The site on this four-helix bundle protein from the Bacillus cereus group poses a problem of mixed chemistry. Aliphatic and aromatic side chains lie along its helices among acids and bases, so a binder has to cover nonpolar surface while accommodating the charges beside it.

The target sequence is: MIDVKDPVFISYCESLIDKTYKILPLYEEKNVGLASNIESLVIEVFGLHRVIDKLRLSAEYVTLVSTLKALEIYIKEDVISHREIKREVFKCIGLIKKIREVAMQSGE

The starting design, an 80-residue minibinder, is: MSKEEKKEEKVAKAIIKSMKNFVKRIKPKKEDGISKKKRKRLAKKMYKFLESRLVAGTKNLDKKTKKKYIKKLLKEAKKV

Backbone model:
């Protein structure tokens, strides 16, 4: 239904960047809700392919979902350092920016 | 091969790369790493998630090609 070139989808990407970035302060304050927050984000981003079918063809989208799922696991199992969490969070932000960039360009 | 099928193979390869990166990250580099039992459990959890993504992302690929990519994904998951 929603096309990736929809201005609403582009604005939505901005909100995803904000949500993804907020993983860092939640981790730094040792917020007990961090793992649940990431789990919800995974469900939200994974669900996008049901409203925007073209996302299933995006390697960037699939890498984003996979990276977020890996982060959920690392944090639940406490197997990741602060430096590594930062790296993975900025990787996710970069992927969202690439998805947004492609959407902005498809307007021809 | 069609343009859509080429994109689906790219998606499958990205999923396999994600599994490889996950296994590499949880594999111990020193004595204070994650136990083998725990690594196998985590790899299984990640594999199940990625397998479902691979199936959904390759719906236009023939069954033999899909099975090839699923086998590659499982092979990476077993390297823990």
């Amino acid at each position: 239904m929603i096309d990736v070139k929809d201005p609403v989808f582009i604005s939505y990407c901005e909100s995803l960047i904000d949500k993804t970035y907020k993983i860092l302060p939640l981790y730094e304050e040792k917020n007990v809700g961090l793992a649940s927050n990431i789990e919800s984000l995974v469900i939200e981003v994974f669900g996008l392919h049901r409203v925007i079918d073209k996302l299933r063809l995006s390697a960037e989208y699939v890498t984003l979902v996979s990276t977020l799922k890996a982060l959920e696991i690392y944090i639940k199992e406490d197997v990741i350092s602060h430096r590594e969490i930062k790296r993975e969070v900025f990787k996710c932000i970069g992927l969202i920016k690439k998805i947004r960039e492609v959407a902005m360009q498809s307007g021809e | 091969m069609s343009k859509e099928e080429k994109k689906e193979e790219k998606v499958a390869k990205a999923i396999i790369k994600s599994m490889k990166n996950f296994v590499k990250r949880i594999k111990p580099k020193k004595e204070d790493g994650i136990s083998k039992k725990k690594r196998k459990r985590l790899a299984k959890k990640m594999y199940k998630f990625l397998e479902s993504r691979l199936v959904a992302g390759t719906k236009n690929l023939d069954k033999k090609t899909k099975k090839k990519y699923i086998k590659k994904l499982l092979k990476e998951a077993k390297k823990v």

All structures and outcomes here are predicted by a model, and none is measured. A letter joined to a number, such as V62, always denotes a target residue, while binder residues are given by position. The binder's first helix runs past L57, V62 and Y74, and its second past F46, K69, I73 and E77. Each mutant is made from, and compared with, the best design so far, called the baseline.

The first mutant carries R to F at position 25 and K to E at position 45, and is predicted to bind more tightly. Arginine rests against Y74 alone, whereas phenylalanine also reaches V79, I80 and E84, covering a largely nonpolar patch. Glutamate keeps the contact with I73 and forms a salt bridge with K69, which lysine cannot do. Position 26 loses Y74. Either replacement could explain the gain, and both enter the baseline.

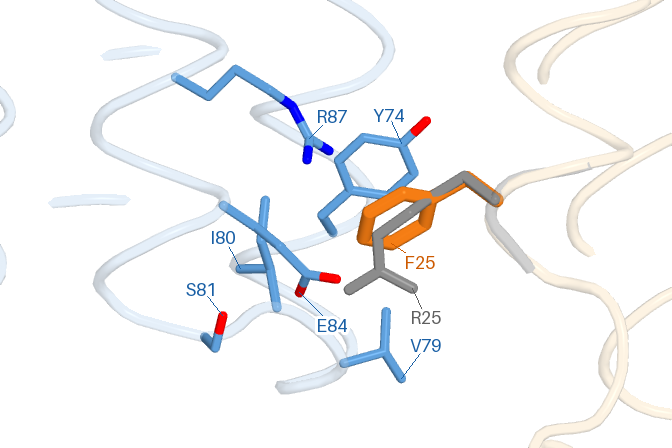
R to F at position 25 near Y74, V79, I80 and E84, with the old side chain gray, the new one orange and target residues blue. Throughout, dashed lines are the polar contacts of just the one model drawn; some don't hold up in repeat predictions, and the text doesn't count them.

With S to N at position 18 and A to M at position 56, the design comes out far behind in the prediction. Both small residues only graze the target. Asparagine now presses against T63 and S66, and methionine against F46 and H49. The added bulk may keep the helices from settling closely, so more contact need not mean a better fit.

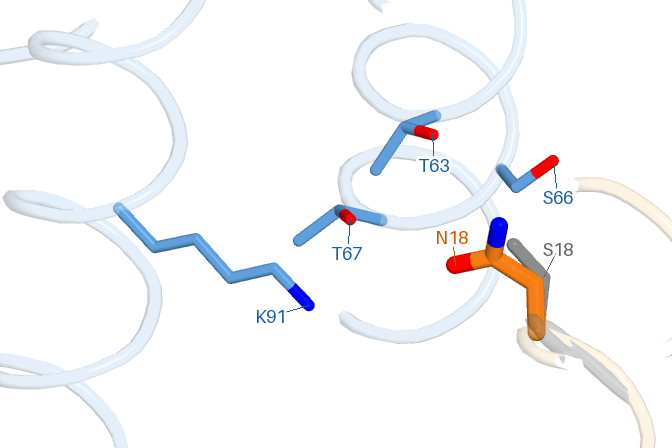
S to N at position 18, beside T63 and S66.

Next come F to V at position 22 and M to V at position 46, and predicted binding is far weaker. In the baseline, the phenylalanine covers A70, I73 and Y74, and the methionine covers S66, A70 and I73. The mutant cannot be placed reliably on the target. Valine is short and less suited to a helix, so the pair probably hollows out a shared hydrophobic patch.

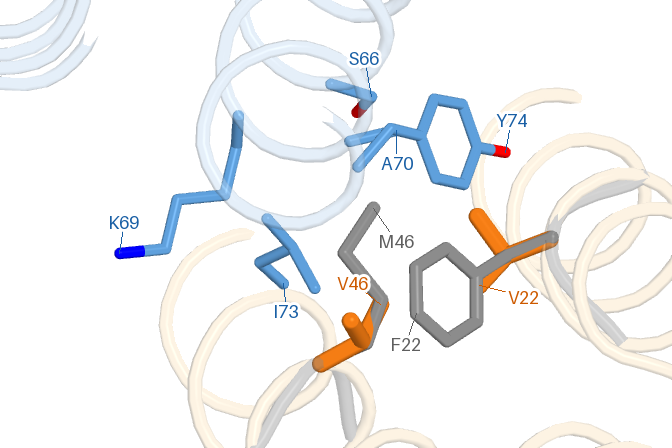
F to V at position 22 and M to V at position 46, laid onto the baseline pose near S66, A70, I73 and Y74.

Combining K to Q at position 7 with F to I at position 49 puts the design ahead in the prediction. Glutamine stays against L57 and adds a hydrogen bond to its backbone. Isoleucine keeps K69 but trades V42 and V65 for F46. Elsewhere, the serine at position 18 gains a hydrogen bond to S66 and position 26 regains Y74, while position 41 loses its salt bridge with E77 and positions 45 and 46 leave I73. The interface seems to resettle, and both replacements are carried forward.

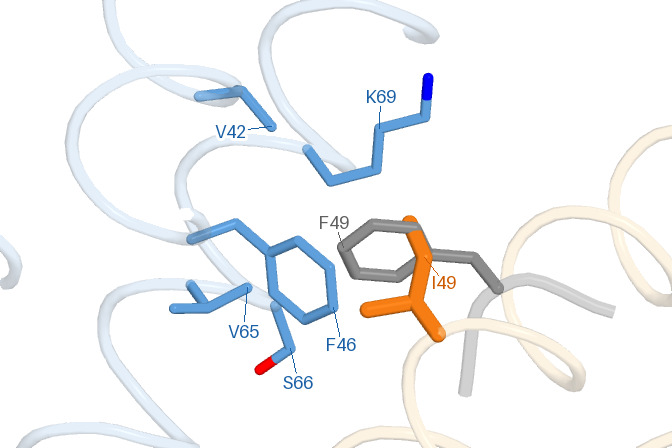
F to I at position 49, among V42, F46, V65 and K69.

On this new baseline, S to N at position 18 and A to M at position 56 are again predicted to bind far more weakly. Asparagine preserves the hydrogen bond to S66 and also meets T63, while methionine reaches H49. However, positions 26, 45 and 46 lose their packing against Y74, K69 and S66, respectively. The repeat supports the idea that at least one of these sites has little spare room.

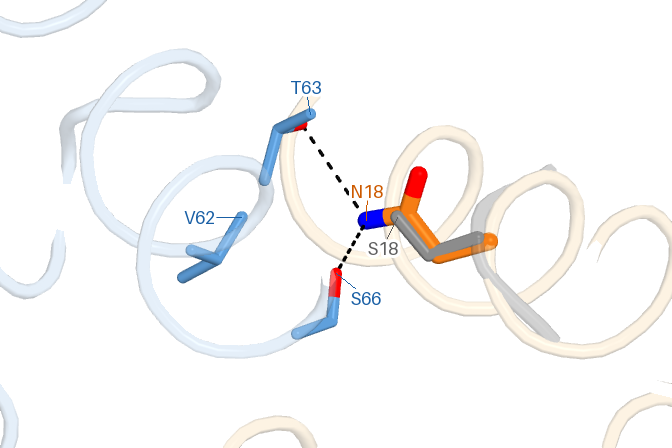
S to N at position 18, near V62, T63 and S66.

The mutant with I to Q at position 26 and I to V at position 34 falls far behind in the prediction. The original isoleucines touch Y74 from the first helix and E77 and V79 from a loop. With one made polar and the other shortened, no dependable binding arrangement emerges. Thinner hydrophobic cover at this end is a plausible cause.

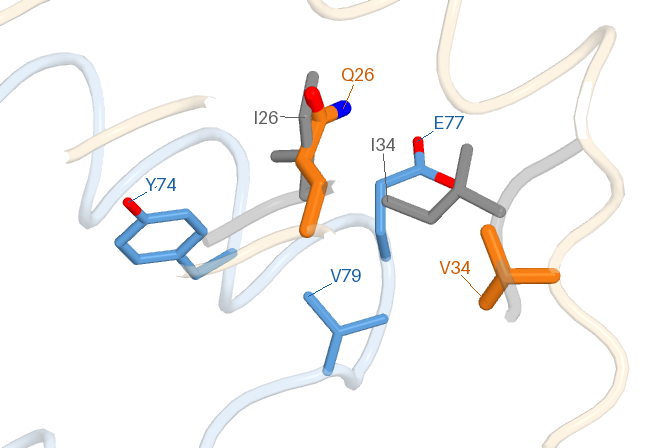
I to Q at position 26 and I to V at position 34, near Y74, E77 and V79.

F to N at position 22, together with G to I at position 57, is predicted to bind more weakly. Asparagine retains Y74 but gives up A70 and I73, as might be expected of a small polar group. Isoleucine adds packing on R56 and V62 and a backbone hydrogen bond to R56, which the glycine scarcely touches. These additions apparently fail to offset the losses, which include the hydrogen bond from position 18 to S66.

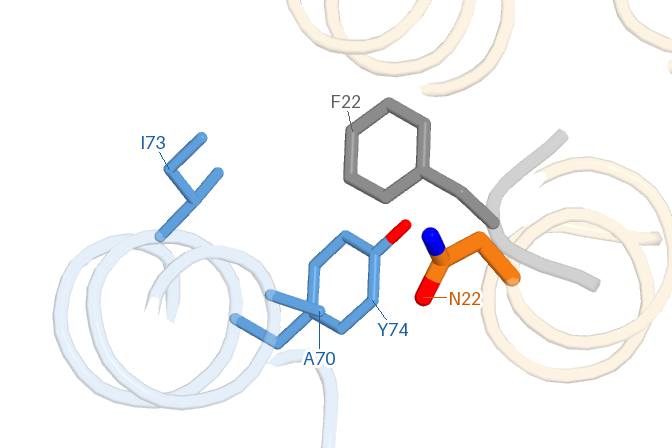
F to N at position 22, facing A70, I73 and Y74.

Pairing F to M at position 22 with K to W at position 59 leaves the design far behind in the prediction. Methionine is nonpolar but holds only I73, suggesting that the breadth of the ring matters. Tryptophan stays against R56 and removes a clash of positive charges, yet the glutamate at position 4 loses both R56 and L57. Either replacement may contribute.

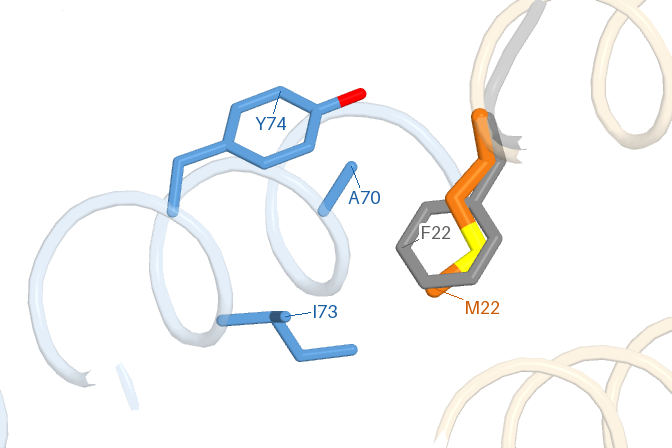
F to M at position 22, facing A70, I73 and Y74.

For L to I at position 42 and A to G at position 56, predicted binding is far weaker. Leucine spans I73 and E77, while isoleucine, which branches nearer the backbone, reaches only I73. Position 46 also loses S66. Glycine remains as distant a neighbor of R56 as alanine is, but it may loosen the binder's helix.

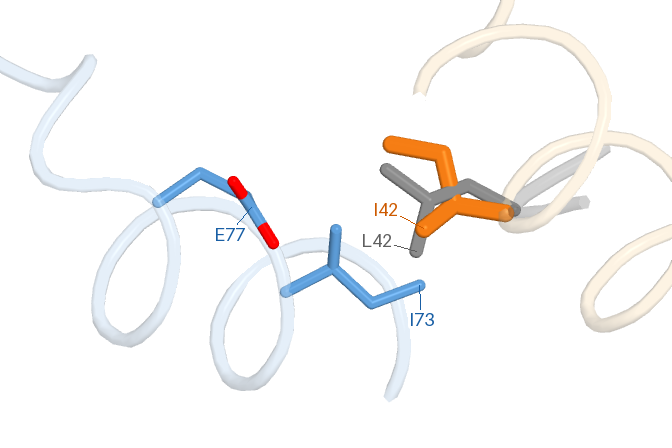
L to I at position 42, beside I73 and E77.

A mutant bearing L to Y at position 42 and S to Y at position 52 comes out behind in the prediction. The first tyrosine keeps I73 and E77 and donates a hydrogen bond to E77. The second lies on F46 and H49, where serine only brushes F46. Meanwhile, position 11 loses V62 and position 53 loses a hydrogen bond to H49, so the rings may be displacing useful neighbors.

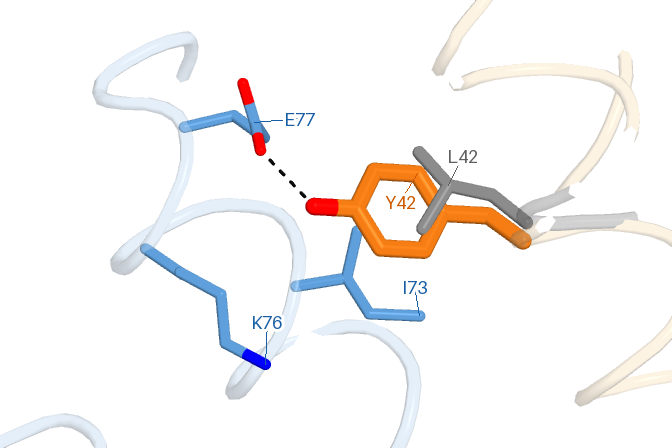
L to Y at position 42, near I73, K76 and E77.

With V to A at position 11 and N to D at position 21, the binder is predicted to bind far more weakly. The valine sits against L57, S58 and V62, whereas the asparagine hardly meets Y74. The mutant has no trustworthy placement to inspect. Lost nonpolar packing is the more obvious explanation, though the new charge may also matter.

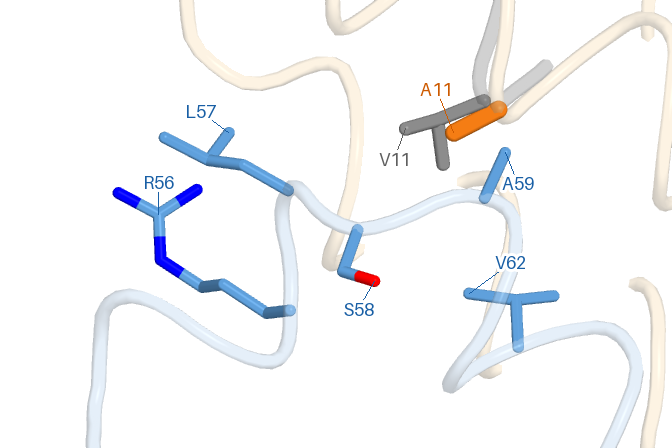
V to A at position 11, near L57, S58 and V62.

K to V at position 10 and R to L at position 53 come out ahead in the prediction. Position 10 stays at the fringe, near A59. Leucine forgoes arginine's hydrogen bond to H49 but keeps the packing on F46, H49 and V62 and adds V65. An uncharged side chain plausibly suits this mostly hydrophobic patch better. Position 52 also gains F46, and the lysine at position 59 pairs with D53, although position 46 loses S66. Both replacements join the baseline.

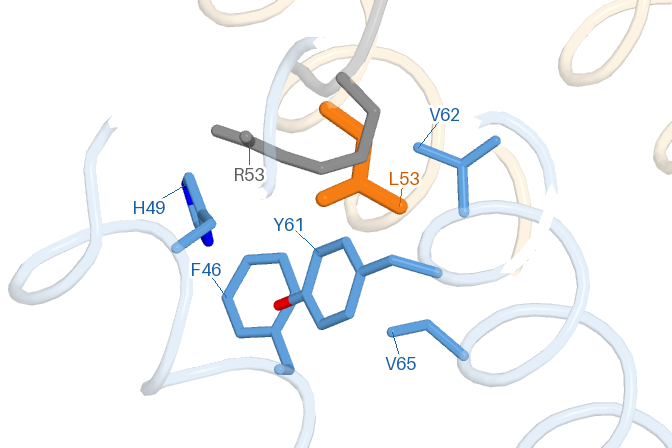
R to L at position 53, among F46, H49, V62 and V65.

The combination of E to W at position 45 and L to K at position 53 is predicted to bind far more weakly. It removes the acid that pairs with K69 and returns a charge to the patch around F46 and V62. Both could be costly, but no reliable complex is obtained to show how.

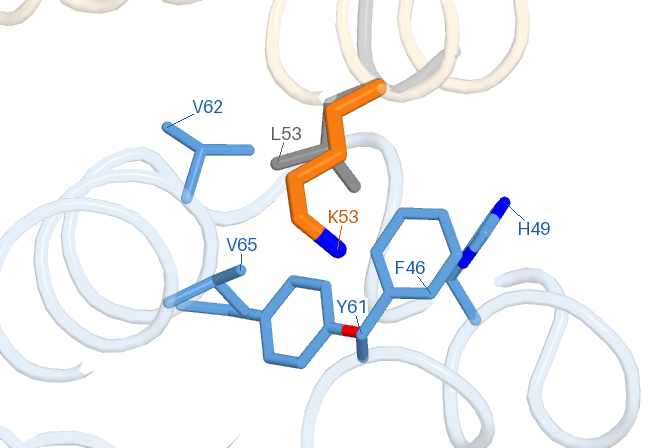
L to K at position 53, laid onto the baseline pose near F46, H49, V62 and V65.

I to L at position 15 with L to F at position 42 comes out about level in the prediction. Leucine keeps V62, and phenylalanine keeps I73 and E77. Positions 46 and 50 gain S66, while packing on S58 and K69 thins. These nonpolar exchanges appear tolerated together, but the baseline stays as it is.

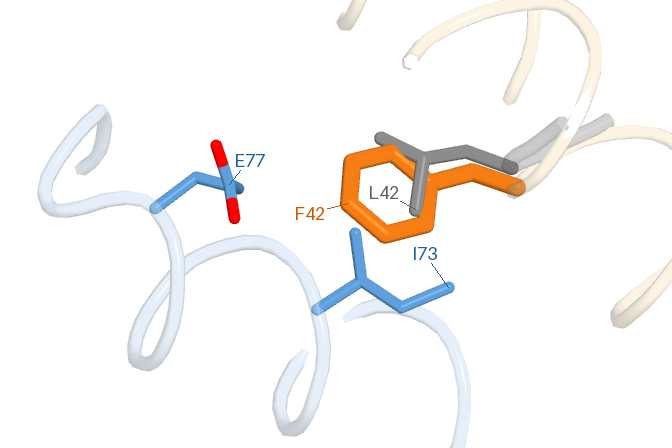
L to F at position 42, beside I73 and E77.

Bringing together V to A at position 11 and L to Q at position 42 sends the design far behind in the prediction. Alanine retains L57 but loses S58 and V62, and glutamine retains I73 but loses E77. The hydrogen bond from position 7 disappears, as do contacts with V79 and Y74 from positions 25 and 26. The interface seems to loosen at both ends.

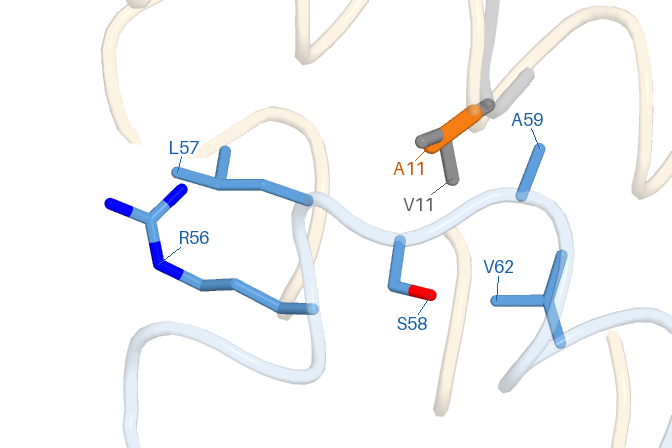
V to A at position 11, near L57, S58 and V62.

With E to A at position 4 and K to E at position 59, predicted binding is essentially unchanged. Alanine gives up a salt bridge with R56 and the contact with L57. The new glutamate makes its own salt bridge with R56, in place of lysine's pairing with D53 and its repulsion from R56. Gains and losses may simply cancel, and neither replacement is kept.

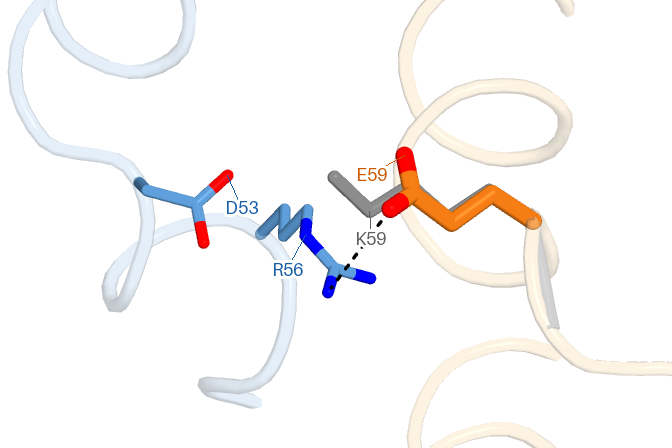
K to E at position 59, near D53 and R56.

F to Y at position 25 and L to W at position 53 are predicted to bind more weakly. Tyrosine adds hydrogen bonds to R87 and E88 but leaves V79. Tryptophan keeps F46 and V65 but loses H49 and V62, perhaps because it is too large to sit as leucine does. Position 18 also loses its hydrogen bond to S66. The new polar contacts apparently do not repay these losses.

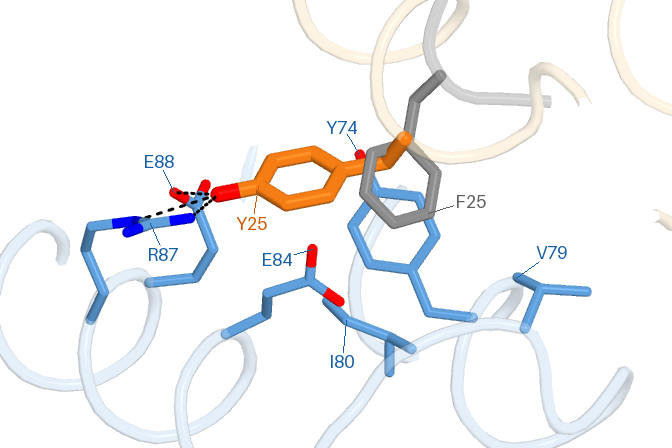
F to Y at position 25, among Y74, V79, I80, R87 and E88.

The best design overall is the baseline with Q at position 7, V at 10, F at 25, E at 45, I at 49 and L at 53. It is predicted to bind far more tightly than the start, with a confidently modelled interface.

Its sequence is: MSKEEKQEEVVAKAIIKSMKNFVKFIKPKKEDGISKKKRKRLAKEMYKILESLLVAGTKNLDKKTKKKYIKKLLKEAKKV

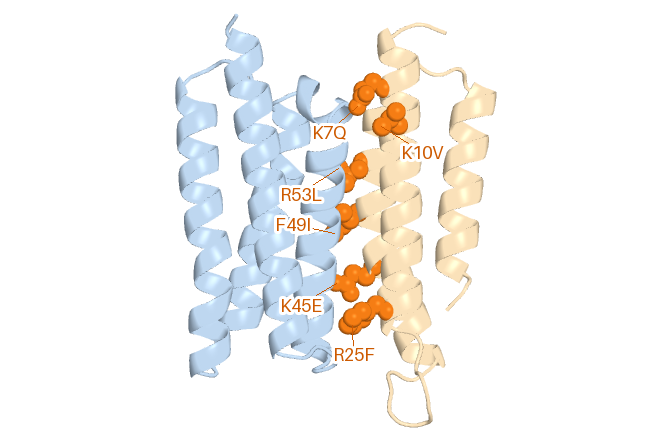
The final complex, with the target pale blue, the binder pale orange and side chains that differ from the start as orange spheres.

Because every replacement is tested with a partner, preferences at single positions remain inferences. The predictions favor a nonpolar strip with closely fitted side chains. At one end, it consists of valine at position 11 against L57 and V62, isoleucine or leucine at 15, isoleucine at 49, and leucine at 53 against F46, H49, V62 and V65. Toward the other, it has phenylalanine at 22 and methionine at 46 around A70, leucine or phenylalanine at 42 across I73 and E77, and phenylalanine at 25 with isoleucines at 26 and 34 around Y74 and V79.

Around this strip, the predictions favor matched polar groups: glutamine at position 7 for the L57 backbone, serine at 18 for S66, glutamate at 45 for K69, and an acid within reach of R56. They disfavor shrinking the nonpolar anchors or making them polar, enlarging positions 18 and 56 together, placing a charge or a very large ring at 53, and gaining hydrogen bonds at the expense of hydrophobic packing.